A glutamine sat in the middle of this binding site, on a short helical stretch beside an aspartate, with an amide side chain able both to give and to accept hydrogen bonds. It belonged to a 4Fe-4S binding domain protein from Bacillota, possibly a single domain of it, and the binder facing it was a nanobody. The structures and the direction of every change in binding were computed, and none was checked by measurement.

Target sequence: MGQYFNVKKNFGFGCMRLPLKGKDIDYENFSKMVDVFLENGFNYFDTAHGYMDGKSELALKKCLTTRYPRDQYVLTDKLSTHHFNRQEEIRPLLESQLQACGVEYFDFYLMHAQDKNIFDD

Starting nanobody: EVQLVESGGGLVQAGGSLGLSCSASGLPFGRFGYGWYRQAPGKQREFVARISNILRIRYADTVKGRFTISRDNAKNTVYLQMNSLKPEDTAVYYCSSILRRSDEYWGQGTLVTVSS

In silico complex, binder last:
């Protein structure tokens, strides 16, 4: 019990692996999970552009951001360095991620490093 | 079953101060966001201030720097401190609460009159 309070950073909802119904995301189950998570006082969600082939960001729109006021949760999105080759590509990607998630801003936007060497690009 | 009760309204001279309270019952207070709205005679209801369940605060431009919203989760109460009041602040002030976009509740309002 006391160990949990020492790792509060781990109380986020990671959207890398969402519940499935067959091959598709189980939106009903995910919505219920979002509701329970928020009802228990947690408020941090994170996703990334590549999670579930882009379906993670879209599921957040359907199950979280269209259902709850934007200021009641913290949302982090990420962009892996292998999704772009030039700096000017970042802004259009960010805009597409905002649209996919159905929000006007992310609380945090992170570069998601991979095992690949970034010097190759 | 959900009740929001505003109090603290009254008559005050321009330049003065007034504190409003909103007492909430019948809901799990700490999970809701709360806001203050106002409606002057013959005008549409307008946003004044909001404080979320995670303590994010937003103000309308017309009140920023003069009004302060706060909440006390232990007392299930939301406050609006209004300073440097102007005749244009005259309105019925409403407390609102929201959990999901489909779950919004309103109080009956409290009248604030600012005389010149």
């Amino acid at each position: 019990m006391g160990q949990y309070f020492n790792v509060k950073k781990n109380f986020g909802f990671g959207c890398m692996r969402l519940p499935l119904k067959g091959k598709d995301i189980d939106y009903e189950n995910f919505s219920k999970m979002v509701d329970v998570f928020l009802e228990n006082g947690f408020n941090y969600f994170d996703t990334a552009h590549g999670y579930m082939d882009g379906k993670s960001e879209l599921a957040l729109k359907k199950c979280l951001t269209t259902r709850y006021p934007r200021d009641q949760y913290v949302l982090t999105d990420k962009l892996s360095t292998h999704h772009f080759n030039r700096q000017e590509e970042i802004r259009p990607l960010l805009e597409s991620q905002l649209q996919a998630c159905g929000v006007e801003y992310f609380d945090f936007y992170l570069m998601h490093a991979q095992d690949k060497n970034i010097f190759d690009d | 079953e959900v009740q929001l009760v505003e109090s603290g309204g009254g008559l005050v001279q321009a330049g003065g101060s007034l504190g409003l309270s909103c007492s909430a019952s019948g809901l799990p207070f700490g999970r809701f966001g709360y806001g203050w709205y106002r409606q002057a005679p013959g005008k549409q209801r307008e946003f004044v201030a909001r404080i979320s369940n995670i303590l994010r605060i937003r103000y309308a431009d017309t009140v920023k720097g003069r009004f302060t919203i706060s909440r006390d989760n232990a007392k299930n109460t939301v406050y609006l401190q209004m300073n440097s009041l102007k005749p244009e602040d005259t309105a019925v002030y409403y407390c609102s609460s929201i959990l999901r976009r489909s779950d919004e509740y309103w109080g009956q309002g409290t009248l604030v009159t600012v005389s010149s």

Residues are numbered sequentially along each chain, without an antibody numbering scheme. In the starting model, the nanobody's CDR2 loop gathered around that glutamine, Q72, and its neighbor D71. CDR3 lay along the target's R67, Y68 and P69 and reached D35, while CDR1 touched E39. Each mutant was built on the best design so far, the current lead, and compared with it.

## Mutant 1: position 100

R100→T, in the binder's CDR3, was predicted to be strongly deleterious. The arginine had formed a salt bridge with the target's D35 and rested against Y68, though it also sat near the like charge of R67. With threonine, no reliable binding pose emerged. A short, neutral side chain could not replace the salt bridge, which probably mattered more than any relief from repulsion. The starting design remained the lead.

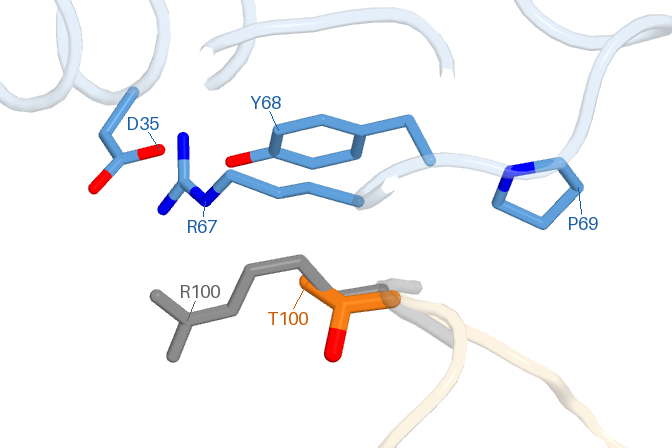
R100→T near the target's D35, R67, Y68 and P69, with the old side chain in gray, the new one in orange and target residues in blue. In every panel, a dashed line is a polar contact in that particular model; the text follows the consensus of the predictions, so the two can differ.

## Mutant 2: positions 54 and 98

I54→L + I98→V came out ahead in the prediction. In CDR2, isoleucine 54 had touched the target's N43, D71, Q72 and Y73, and leucine kept all of these except D71. In CDR3, the smaller valine leaned on the target's P69 just as isoleucine had.

New hydrogen bonds appeared elsewhere, from the binder's G33 backbone to Q72 and from its N53 to the Q72 backbone. The altered shapes may have let the loops settle more closely around the glutamine, although neither swap could be credited alone. Both were carried forward.

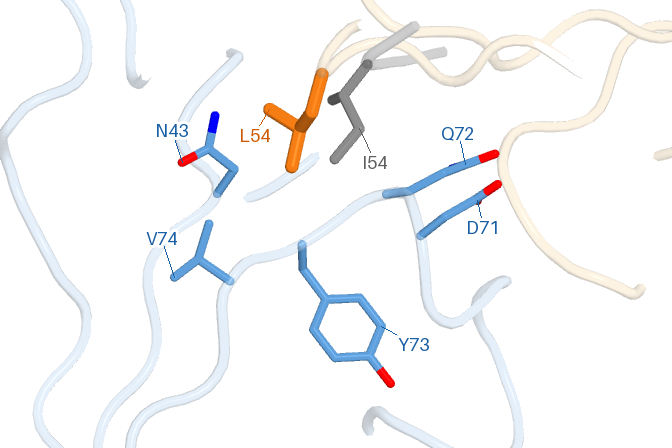
I54→L with the target's N43, D71, Q72, Y73 and V74.

## Mutant 3: position 54

L54→M ranked lower than the current lead. Methionine preserved leucine's contacts with the target's N43, Q72 and Y73 and extended to V74, so the contacts alone did not explain the loss. One possibility is that holding its flexible chain still cost more than the extra reach returned. Leucine stayed.

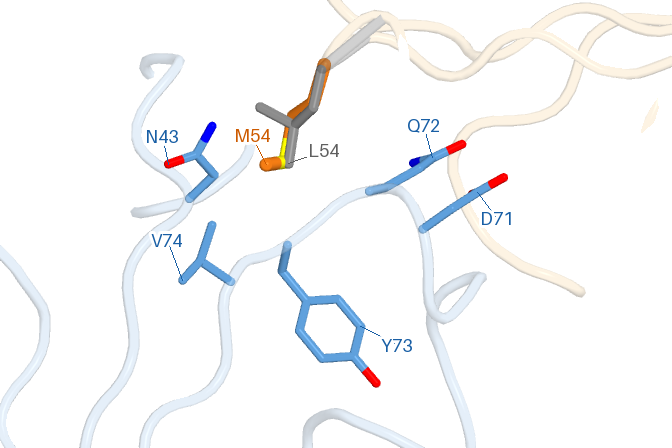
L54→M among the target's N43, D71, Q72, Y73 and V74.

## Mutant 4: position 99

L99→F, in CDR3, was predicted to stabilize the complex. Leucine had lain against the target's Y68 while its backbone hydrogen-bonded to Q72. Phenylalanine retained both interactions and also reached L38 and E39 on a target helix. Next door, the binder's R100 gained a hydrogen bond to Y68.

The broad aromatic ring plausibly covered a patch between helix and loop that leucine had only partly filled. This mutant became the current lead.

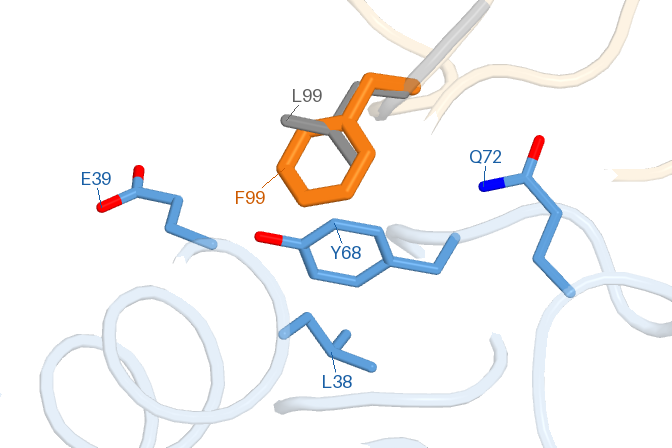
L99→F beside the target's L38, E39, Y68 and Q72.

## Mutant 5: position 55

L55→T was predicted to be neutral. Although this position lay in CDR2, neither leucine nor threonine made lasting contact with the target. Trading a greasy side chain for a small polar one apparently mattered little there, and the lead kept its leucine.

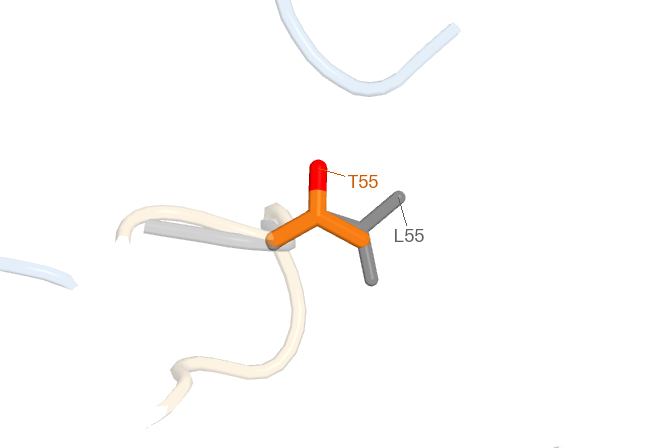
L55→T, with no target residue near enough to be drawn.

## Mutant 6: positions 32 and 52

F32→H + S52→P brought a large predicted loss. In CDR1, position 32 only grazed the target's Q72 with either side chain. In CDR2, serine 52 had hydrogen-bonded to the backbone of D71, whereas proline merely sat against that residue. The binder's G33, R50 and N53 all lost their hydrogen bonds to Q72. In exchange, L55 came into contact with D71 and the V98 backbone bonded to Q72.

Proline has no hydroxyl and restricts the backbone, so it may have disturbed CDR2, but a contribution from the histidine could not be excluded. Neither swap was kept.

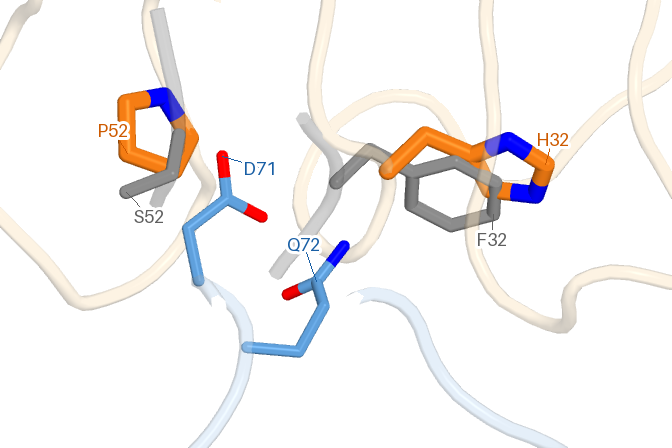
F32→H + S52→P with the target's D71 and Q72.

## Mutant 7: position 55

With L55→I, the design ranked about level with the current lead. Isoleucine, like the leucine it replaced, stayed essentially clear of the target. Together with the threonine result, this suggested that the position contributed little to the interface, and the lead was unchanged.

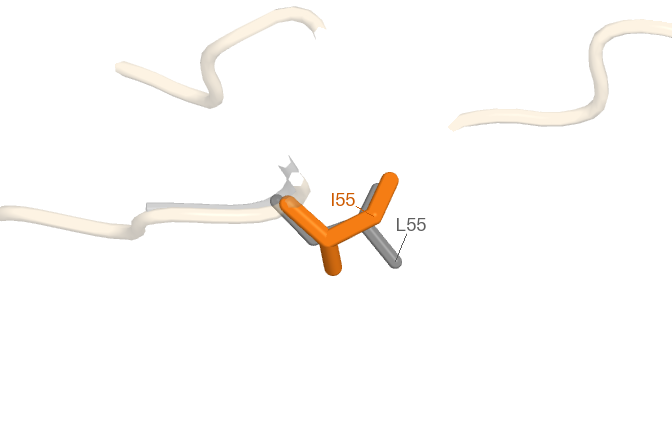
L55→I, shown without target residues because none lay close enough.

## Mutant 8: position 52

S52→Y was predicted to destabilize the complex severely. Serine had fitted against the target's D71 and bonded to its backbone, while the tyrosine mutant could not be placed on the target with confidence. Tyrosine also carries a hydroxyl, but at the far end of a bulky ring. Both this result and the proline one were consistent with a need for a small hydrogen-bonding group close to the binder's backbone. Serine was retained.

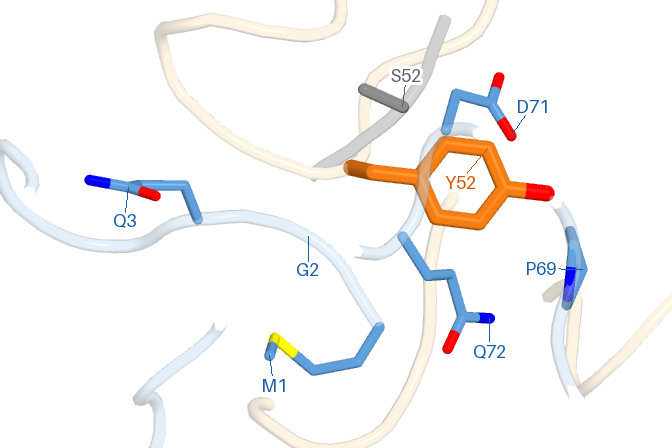
S52→Y with the target's M1, G2, Q3, P69, D71 and Q72.

## Mutant 9: position 100

R100→I fell far behind in the prediction. In the current lead, this arginine formed salt bridges with both D35 and E39 of the target, and it hydrogen-bonded to Y68 as well as lying against it, still with R67 nearby. Isoleucine yielded no dependable pose. It could offer a nonpolar surface to the tyrosine but nothing to the acidic residues, which likely accounted for the loss. The swap was dropped.

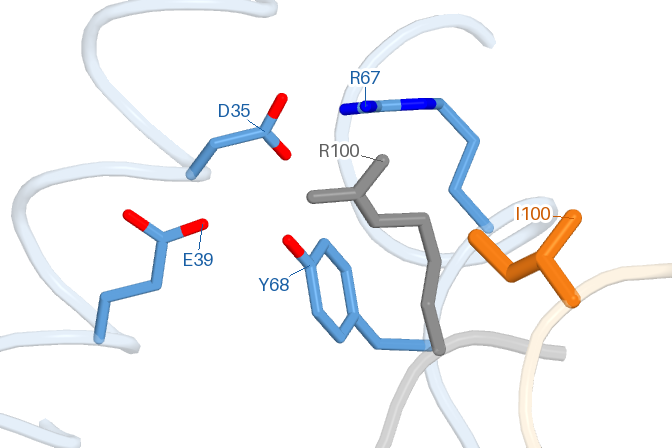
R100→I laid onto the lead's pose, near the target's D35, E39, R67 and Y68.

## Mutant 10: position 50

R50→G, in CDR2, ranked much lower. Arginine had lain against the target's D71, paired with its negative charge and hydrogen-bonded to Q72, tying the binder to both central residues. With glycine, the modelled complex had no trustworthy arrangement. Removing the side chain eliminated all those interactions and may also have loosened the local backbone. The lead kept R50.

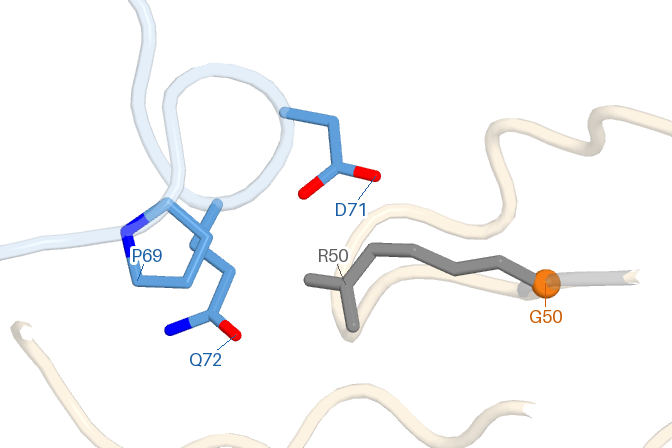
R50→G superimposed on the lead's pose, with the target's P69, D71 and Q72.

## Mutant 11: position 100

For R100→V, the prediction was a steep loss. Valine could supply neither the salt bridges to the target's D35 and E39 nor the hydrogen bond to Y68, and no convincing pose was found. Threonine, isoleucine and valine are all uncharged, shorter than arginine and branched near the backbone, so their results could not separate charge from reach or shape. The simplest reading was that this acidic patch suited a long, positive side chain, and arginine stayed.

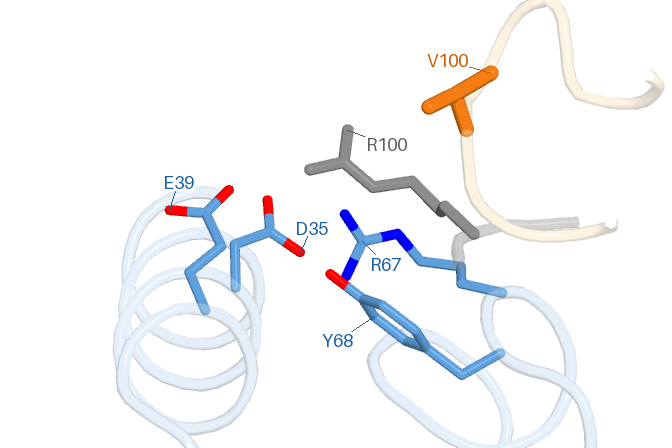
R100→V placed on the lead's pose, beside the target's D35, E39, R67 and Y68.

## Mutant 12: position 53

N53→T, in CDR2, was predicted to be deleterious. Asparagine had nestled against the target's Q72 and hydrogen-bonded to its backbone. Threonine lost that bond and only brushed the glutamine. Its hydroxyl, closer to the main chain than asparagine's amide, was probably badly placed to take over. The swap was not adopted.

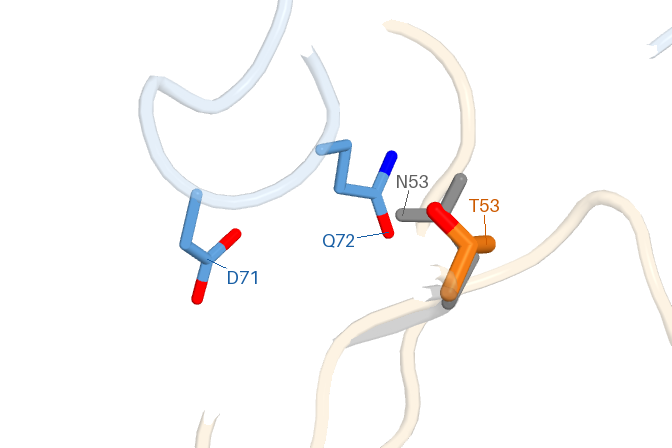
N53→T next to the target's D71 and Q72.

## Mutant 13: position 53

N53→L came out behind in the prediction. Leucine, similar in outline to asparagine, maintained contact with the target's Q72 but had no polar group for its backbone. The binder's V98 gained a backbone hydrogen bond to Q72, which apparently did not compensate. Filling the space seemed insufficient, and the lead kept asparagine.

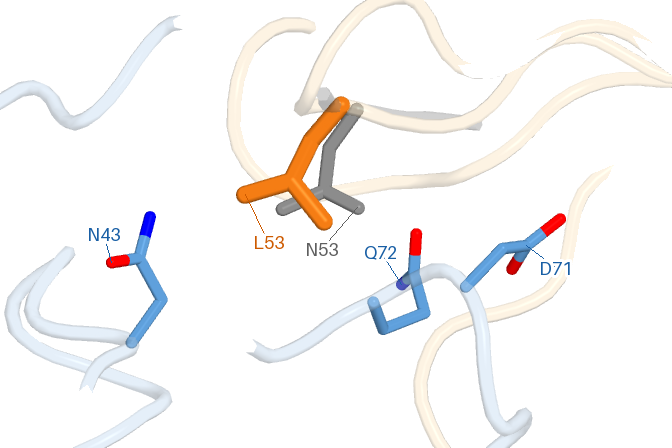
N53→L with the target's N43, D71 and Q72.

## Mutant 14: position 53

N53→H ranked below the current lead. Histidine touched the target's Q72 and bonded to it through its own backbone, but asparagine's bond to the target backbone was gone. The binder's R31 gained a backbone hydrogen bond to Q72, while G33, R50 and F99 lost their bonds to it.

The ring appeared to rearrange the network around the glutamine. Every replacement at this position had given up the bond to the Q72 backbone, making that the likeliest common cause. N53 remained.

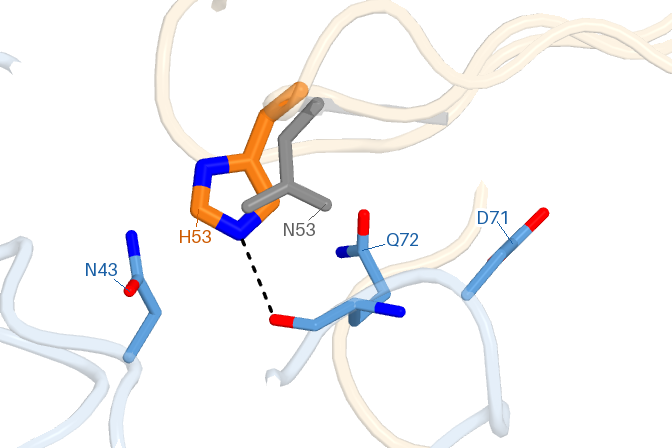
N53→H alongside the target's N43, D71 and Q72.

## Mutant 15: positions 98 and 99

V98→P + F99→L was predicted to be highly deleterious. Valine had rested on the target's P69, and phenylalanine had spanned L38, E39 and Y68 with a backbone hydrogen bond to Q72. The double mutant had no credible pose.

Returning to leucine undid an earlier predicted gain, but leucine had supported a bound pose in mutant 2, which differed from this one only at position 98. That pointed to proline, whose ring and missing backbone NH may have distorted CDR3. Both swaps were discarded.

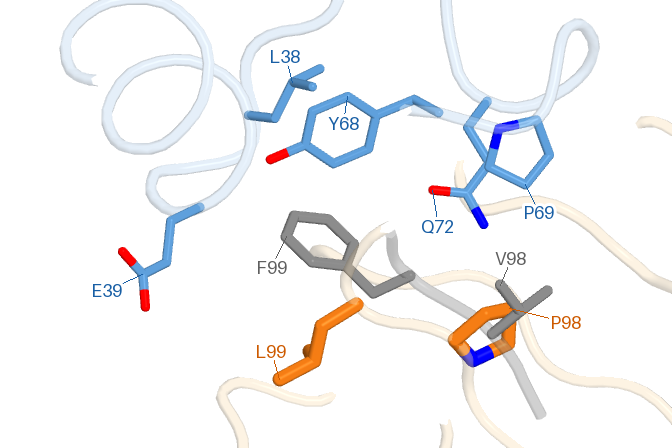
V98→P + F99→L with the target's L38, E39, Y68, P69 and Q72.

## Mutant 16: position 31

R31→I, in CDR1, was predicted to be beneficial. Arginine had touched the target's E39 and hydrogen-bonded to its backbone, without forming a salt bridge. Isoleucine kept the contact and lost the bond, so the gain was not evident from the contacts. A compact nonpolar side chain may simply have been cheaper to immobilize and strip of water than arginine. This mutant became the current lead.

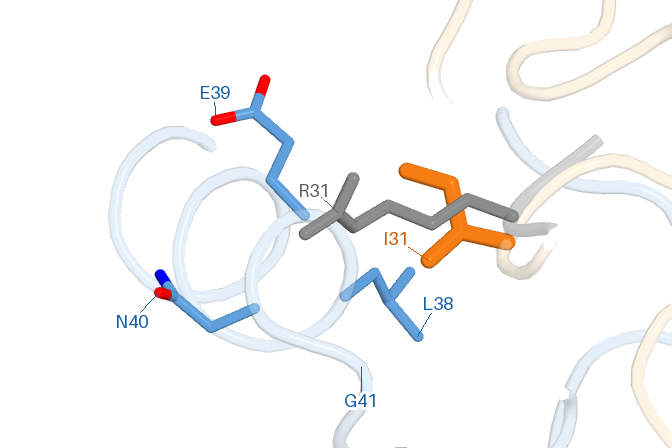
R31→I near the target's L38, E39, N40 and G41.

## Mutant 17: position 34

Y34→F made no appreciable difference in the prediction. Neither residue at this CDR1 position engaged the target consistently, so removing the hydroxyl presumably cost the interface nothing. The lead retained tyrosine.

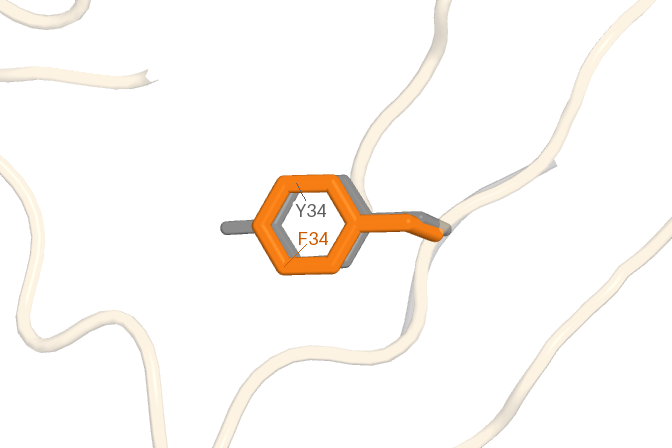
Y34→F, with no target residue within drawing range.

## The resulting design

The best design overall was mutant 16, carrying R31→I + I54→L + I98→V + L99→F. It ranked far above the starting nanobody, and its interface was predicted with moderate confidence.

Final nanobody: EVQLVESGGGLVQAGGSLGLSCSASGLPFGIFGYGWYRQAPGKQREFVARISNLLRIRYADTVKGRFTISRDNAKNTVYLQMNSLKPEDTAVYYCSSVFRRSDEYWGQGTLVTVSS

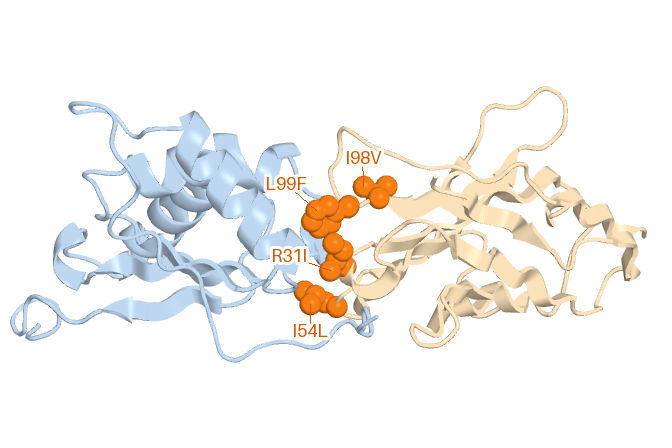
The whole final complex, with the target in pale blue, the binder in pale orange and the side chains that differ from the start as orange spheres.

## What the target wanted

The predictions favored a precise polar fit around the target's D71 and Q72. On the binder, that meant arginine at 50 to pair with D71, a small serine at 52 to bond to the D71 backbone, and asparagine at 53 to bond to the Q72 backbone. The backbones of G33 and F99 added further bonds to Q72. Across the site, the acidic D35 and E39 were best served by the long, positive R100.

Around those anchors, the models preferred well-fitted nonpolar side chains: phenylalanine at 99 across the target's L38, E39 and Y68, isoleucine at 31 against E39, and the pairing of leucine at 54, by N43, Q72 and Y73, with valine at 98, on P69. The binder's R56 formed a salt bridge with D107, and R101 bonded to the target backbone at T65, R67 and Y68, but neither was varied, so their importance went untested. Positions 34 and 55 tolerated the swaps tried.

The predictions argued against removing the arginine at 50 or 100, placing bulk at 52, replacing the amide at 53 or using methionine at 54. They also cautioned against proline at 98 and, less certainly, at 52.